The target was an ABM domain-containing protein from Gammaproteobacteria.

Target sequence: MSYQLLVEFNVKPEKLADFVEIMQGAKSAIAGAAGCNGVQVLVSEDQPNKIVLSEHWATKEQHEDYAEAMRASGAMDKMAEFLQELPVSETFLIR

Starting minibinder sequence: EELSELEEELEEIIEEEYNEAREAGMSPLAALFYIPPVGANIAARREGRASPEFRRLFARAYNRVFDREMEESEEREEEAHQ

Predicted starting complex, target first:
């Protein structure tokens, strides 16, 4: 079953340019991952520190494999230093 | 020790992947956040496991490479300005 994941980041203003670079690395890794059918980095026009990573996965398990690698490596802890608060995520079904 | 040798081997793999990403045009930060899912996933599948100890060693090796490469990137930028 395919699904869409949106991850919302609230980025520290002074770290925004660096965080966009982080998102390019994450986007590249996600795009090459088994089960990824699409990935985009979206920047809010009204709230420039708000960035959304949009991920389209063929299965929930494939997304969870990717996510566990990011958590287990400690990379999410490194990423948190660029953020004002923890990321917020939500999954959606595609109709 | 075996754990020390494994951690050193993981560090070398991570460094090699970082350098390849940089040669492909990624910035230092992009490369560093490209590596964890690629490297950790490959290593875990080859070992057939993802034990807490293996994950801990990978994370330590990654953190060492992360800190070193960020420092080296800053040094190169300073040298380029001189």
């Amino acid at each position: 079953m395919s699904y869409q994941l949106l991850v919302e980041f609230n980025v520290k203003p002074e770290k925004l340019a660096d965080f966009v670079e982080i998102m390019q690395g994450a986007k590249s890794a996600i795009a090459g991952a088994a089960g990824c059918n699409g990935v985009q980095v979206l920047v809010s026009e009204d709230q420039p520190n708000k960035i959304v990573l949009s991920e389209h996965w063929a299965t929930k398990e494939q997304h969870e494999d990717y996510a566990e690698a990011m958590r287990a490596s400690g990379a999410m802890d490194k990423m948190a230093e660029f953020l004002q608060e923890l990321p917020v995520s939500e999954t959606f079904l595609i109709r | 020790e075996e754990l020390s040798e494994l951690e050193e081997e993981l560090e070398e793999i991570i460094e090699e992947e970082y350098n390849e990403a940089r040669e492909a045009g990624m910035s230092p930060l992009a490369a560093l956040f490209y590596i964890p899912p690629v490297g950790a996933n490959i290593a875990a599948r080859r070992e057939g496991r993802a034990s807490p100890e293996f994950r801990r060693l990978f994370a330590r090796a990654y953190n060492r490479v992360f800190d070193r490469e960020m420092e080296e990137s800053e040094e190169r930028e300073e040298e380029a300005h001189q």

All structures and binding outcomes reported here were computed rather than measured.

The first candidate carried F66D in binder helix 3, and its predicted affinity fell sharply relative to the starting sequence, the initial working design. F66 had rested against target K78, whereas the aspartate could not be placed reliably. Although its charge complements lysine, aspartate offers little surface to cover that residue's hydrocarbon stem, which may explain the loss.

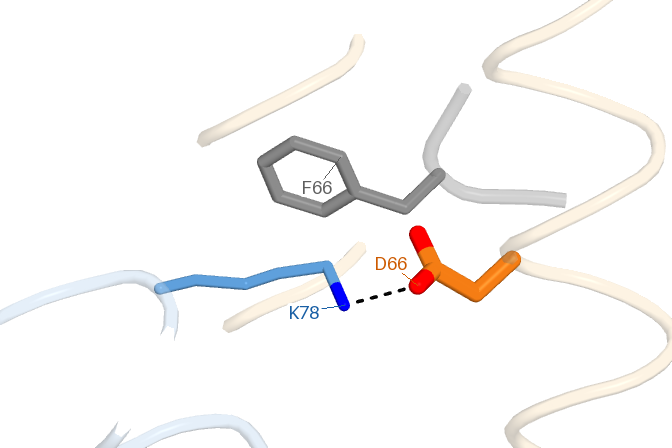
F66D near target K78, with the old side chain in gray, the new one in orange and the target in blue. Dashes in these pictures mark polar contacts in a single prediction; the description keeps to bonds found in a majority of the models.

With Y62L applied in helix 3, predicted binding was greatly reduced. The tyrosine had packed against target A75, while the leucine met S73 instead. Binder A59 gained contact with target A72, but binder R55 lost target E68 and A72, and binder F58 lost target S73. The aromatic ring may have helped seat this whole stretch of helix.

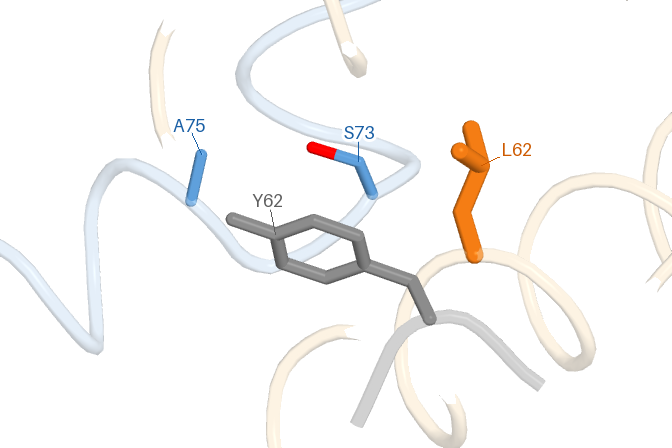
Y62L with target S73 and A75.

When P36L was made in helix 2, binding was predicted to be much poorer. Leucine retained the proline's contacts with target M70 and A75 but not S73, and binder F33 separated from target K78. The larger side chain was probably difficult to accommodate where the two proteins lay so close.

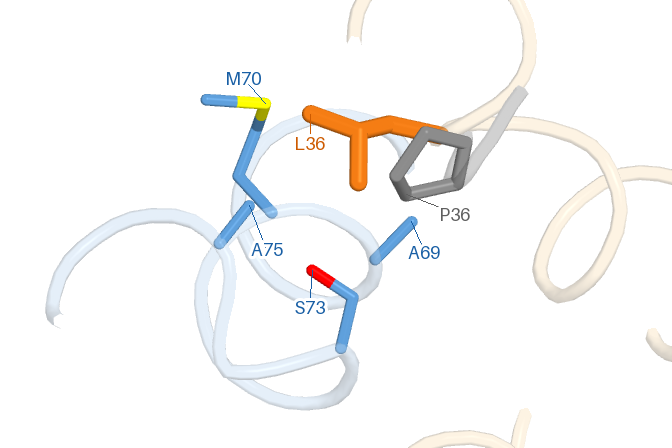
P36L with target A69, M70, S73 and A75.

For the F66Q candidate, binding was expected to be far weaker than the working design's. Glutamine still lay against target K78, but binder F58, Y62 and N63 lost their packing against target S73, A75 and K78, respectively. A flexible, polar side chain apparently could not support helix 3 as the ring had.

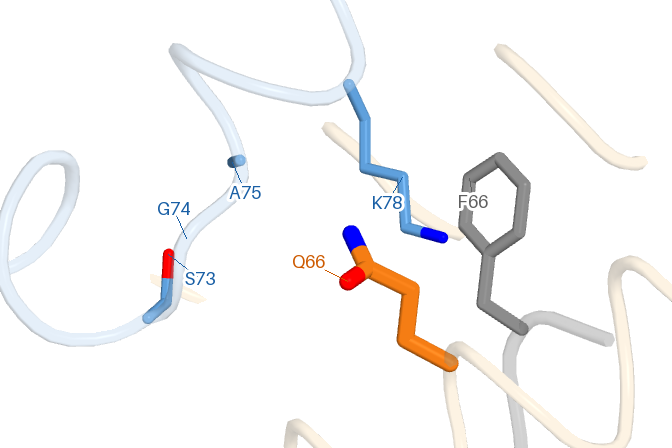
F66Q with target S73, G74, A75 and K78.

Predicted binding after R55G was much weaker. The arginine, in helix 3, had formed a salt bridge with target E68 and leaned on A72, whereas glycine only grazed A72. The loss of both interactions was the likely cause, perhaps compounded by glycine's low helix propensity.

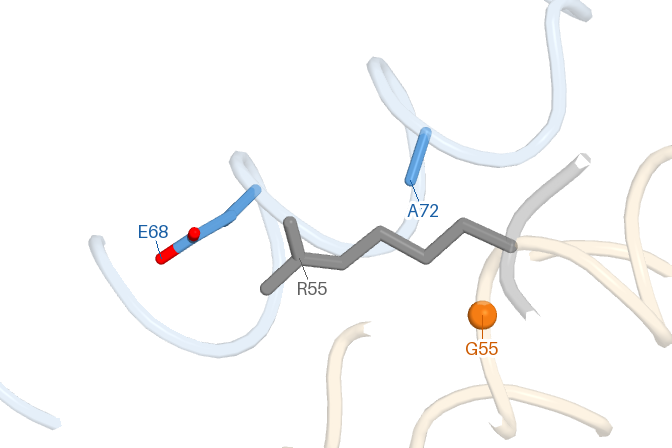
R55G with target E68 and A72.

S27H, when placed in the loop before helix 2, shifted predicted binding very unfavorably. The serine's hydrogen bond to target E21 gave way to simple packing. Binder Y34 also lost target G25, although binder R55 added packing against target E68. The site appeared to suit a small hydrogen-bond donor better than a bulky ring.

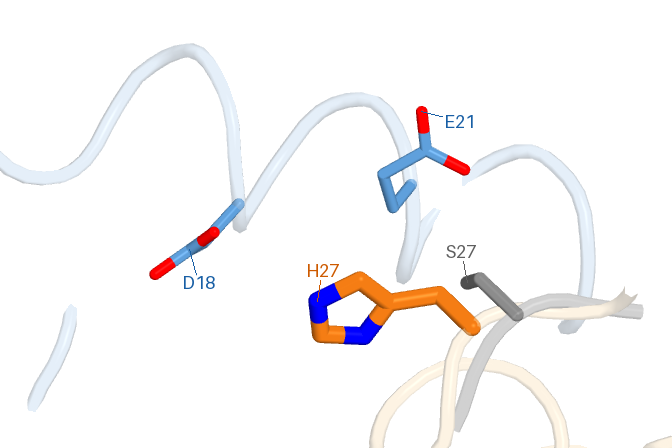
S27H with target D18 and E21.

For the L29R candidate, altered in helix 2, computed affinity dropped steeply. Arginine kept the leucine's contacts with target D18 and I22 and also reached F82, but formed no salt bridge with D18. Binder N63 gained a hydrogen bond to the backbone of target S73, while binder Y34, F58 and N63 each lost packing. A polar, charged group was probably ill suited to the nonpolar surface of I22 and F82.

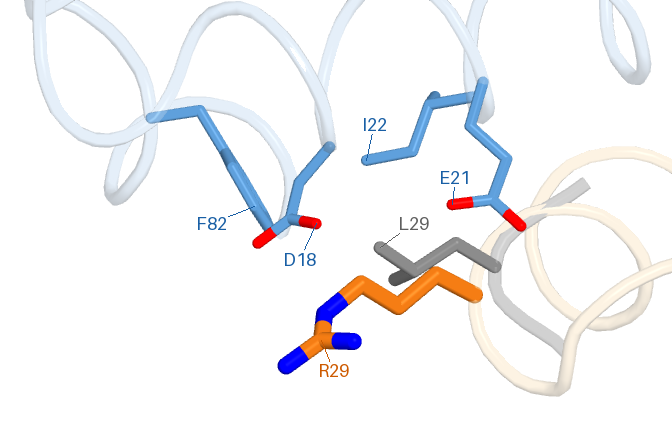
L29R with target D18, E21, I22 and F82.

With N63H applied in helix 3, predicted binding was enhanced. The asparagine had hydrogen-bonded to and packed against target K78. Histidine instead hydrogen-bonded to the backbone of G74, in a target loop, and spread across G74, D77 and K78. Binder Y62 also reached target G74, while binder P36 lost target S73. The ring's combination of a polar nitrogen and a flat face plausibly suited this loop and the adjoining helix. N63H was carried forward into the working design.

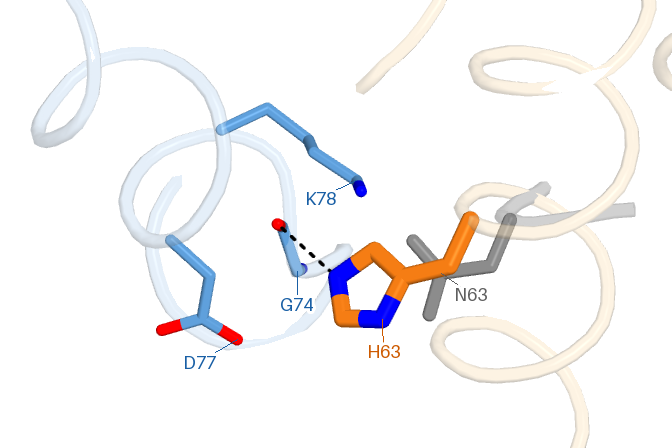
N63H with target G74, D77 and K78.

When L29H was made in this background, binding was predicted to be poorer. L29 now touched target F82 as well as D18 and I22, and histidine kept only the latter two, although binder P37 picked up target A29. As with arginine, the result suggested that this patch preferred a nonpolar side chain.

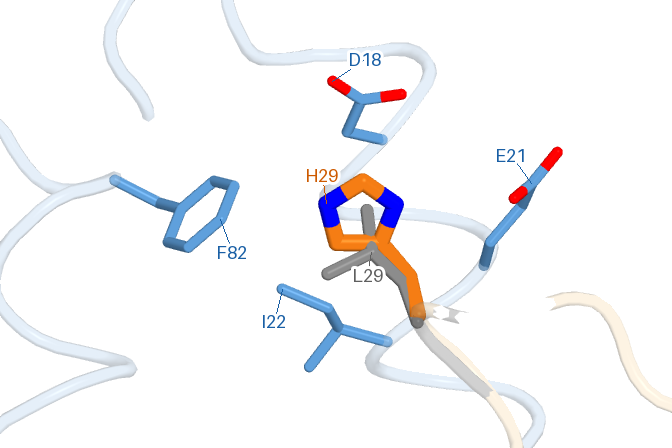
L29H with target D18, E21, I22 and F82.

For F66Q, tested again alongside H63, binding was expected to be much weaker than the working design's. Glutamine remained against target K78, but binder H63 lost its packing on target D77 and K78, and binder Y62 lost target G74. New contacts from binder P36 and P37 to target S73 and A29 evidently did not compensate. In both backgrounds, removing the ring seemed to loosen its neighbors.

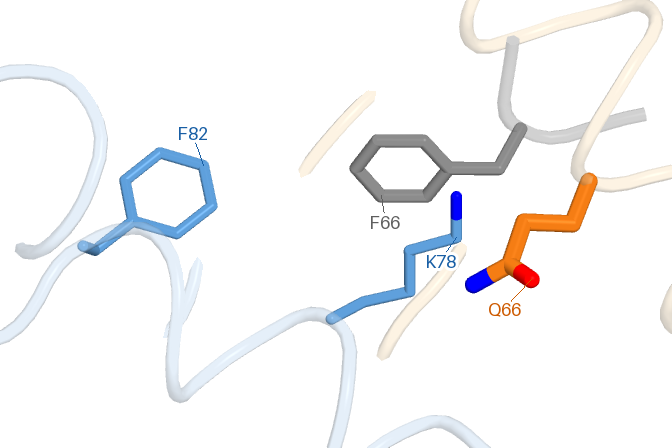
F66Q with target K78 and F82.

Modelled binding after A59G was weaker. The alanine, in helix 3, had only brushed target A72, S73 and G74, and glycine still brushed the first two. So small a contact change explained little, and a more flexible helix may have contributed.

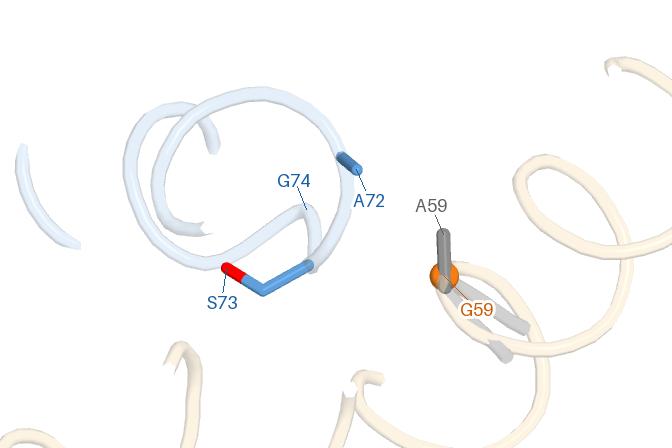
A59G with target A72, S73 and G74.

E77R, when placed toward the end of helix 3, shifted predicted binding favorably. The glutamate had made no lasting contact with the target, whereas arginine formed a salt bridge with target D18. Reversing the charge near this acidic residue probably added an attraction at the interface edge, with no other contacts changing. The working design now carried both N63H and E77R.

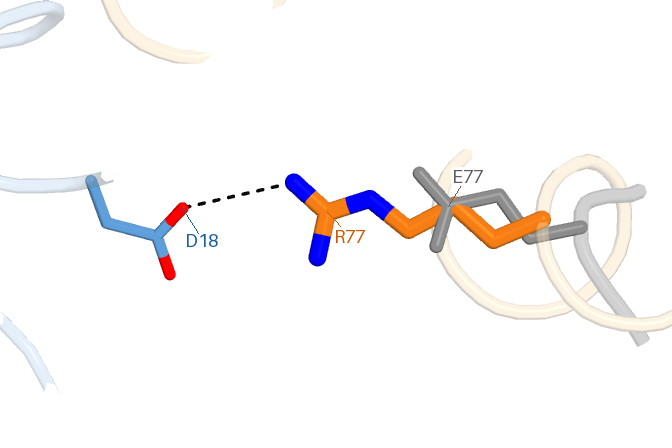
E77R with target D18.

For the R22K candidate, altered in helix 1, predicted affinity fell markedly. Neither arginine nor lysine touched the target consistently, and the only contact lost was between binder L29 and target F82. The contacts did not account for so large an effect, though a role for arginine within the binder's own fold was possible.

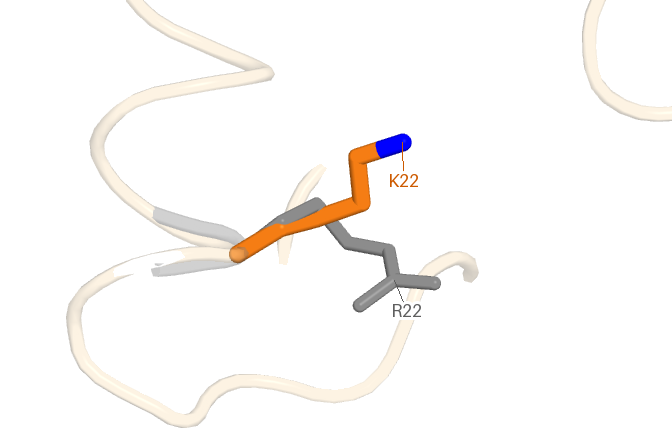
R22K, with no target residue close enough to be drawn.

With R55I applied, predicted binding was reduced. Isoleucine preserved the packing against target A72 but could not pair with E68. Both replacements at this position thus removed the salt bridge and fared worse, suggesting that the positive charge mattered and that packing alone could not replace it.

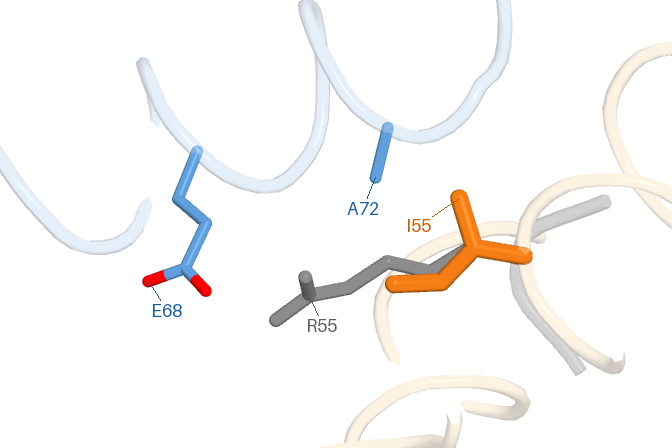
R55I with target E68 and A72.

When M70Y was made in binder helix 3, predicted binding was comparable to the working design's. The methionine had no persistent target contact, while tyrosine hydrogen-bonded to target D18 and packed against F82. However, binder E74 came close to the like-charged D18, which may have offset these gains. The substitution was not retained.

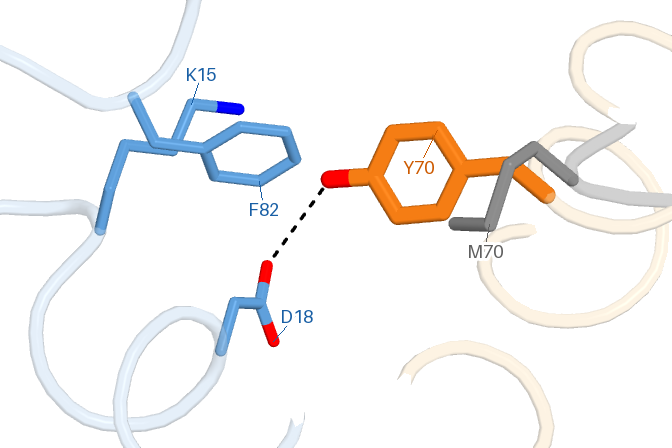
Binder M70Y with target K15, D18 and F82.

For the P36A candidate, binding was expected to be on par with the working design's. Proline had packed against target M70 and A75, whereas alanine made only glancing contact with these and with A69 and S73. Together with the leucine result, this suggested that small size mattered more than the proline ring itself. Proline was kept.

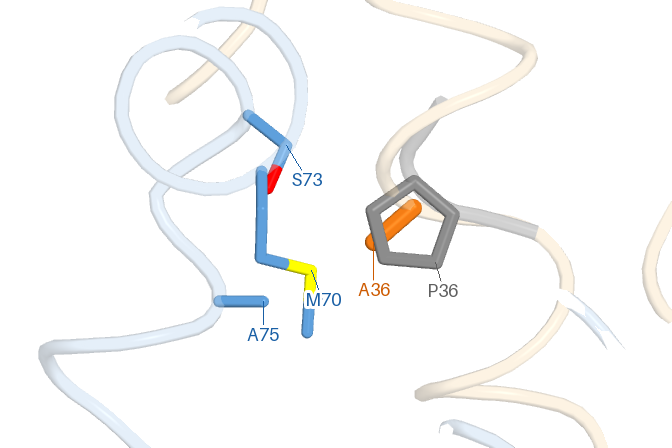
P36A with target M70, S73 and A75.

Computed binding after F66M was far weaker. Methionine still met target K78, but binder L29, P37 and Y62 lost target F82, M70 and G74, respectively, while binder P36, Y62 and H63 formed new contacts with target S73. Since even a nonpolar replacement rearranged the interface, the rigid aromatic shape of phenylalanine was probably what counted.

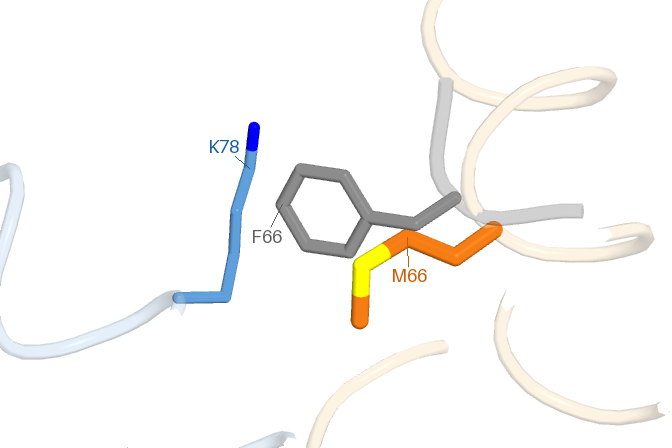
F66M with target K78.

F58S, when placed in helix 3, left predicted binding about where it was. Phenylalanine had packed against target S73, while serine merely skimmed A72 and S73. Binder F33 lost target A75, binder P37 moved from target Y66 and M70 to S73, and binder V38 engaged target Y66 and A69. This repacking may have balanced the missing ring. The substitution was not adopted.

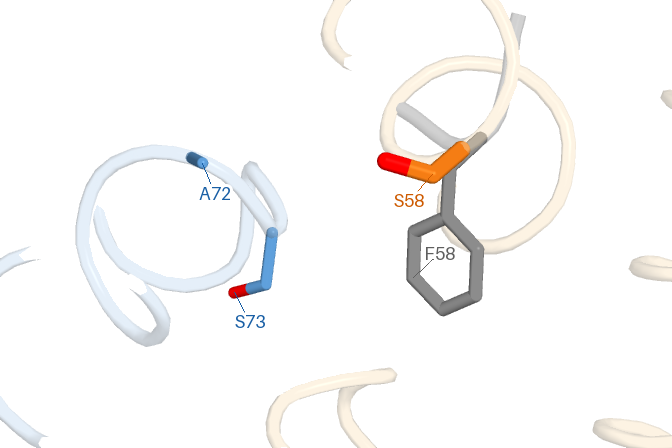
F58S with target A72 and S73.

The best design overall carried N63H and E77R. It was predicted to bind better than the starting design, and its interface was modelled with confidence.

Final sequence: EELSELEEELEEIIEEEYNEAREAGMSPLAALFYIPPVGANIAARREGRASPEFRRLFARAYHRVFDREMEESEERREEAHQ

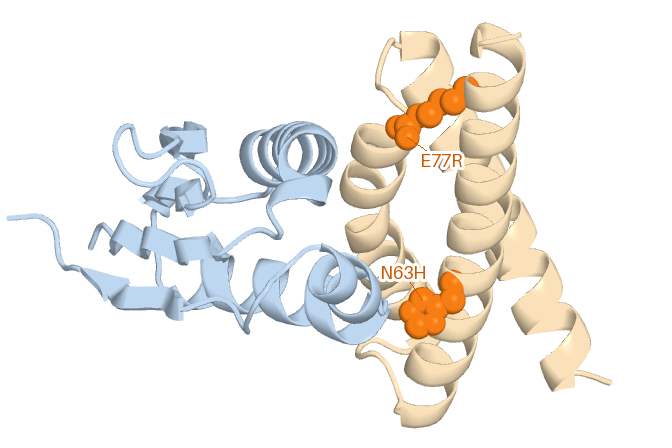
The final complex, with the target in pale blue, the binder in pale orange and the side chains differing from the start as orange spheres.

Overall, the predictions favored a largely nonpolar helix 2, with leucine at binder position 29 against target I22 and F82, and a small residue at 36 against target M70 and A75. Binder F33, Y34 and P37 also packed at the interface but were never varied. In helix 3, they favored aromatic rings at binder 62 and 66, over target G74, A75 and K78, and histidine at 63 to bond with the target loop's backbone. Polar anchors came from binder S27 to target E21, arginines at binder 55 and 77 to target E68 and D18, and the untested binder D67 to target K78.

On the binder, the predictions disfavored bulk at 27 and 36, polar residues at 29, glycine at 55 and 59, loss of the charge at 55 or the rings at 62 and 66, and lysine in place of R22. Positions 58 and 70 each tolerated the one substitution tried, and added contacts alone did not ensure stronger predicted binding.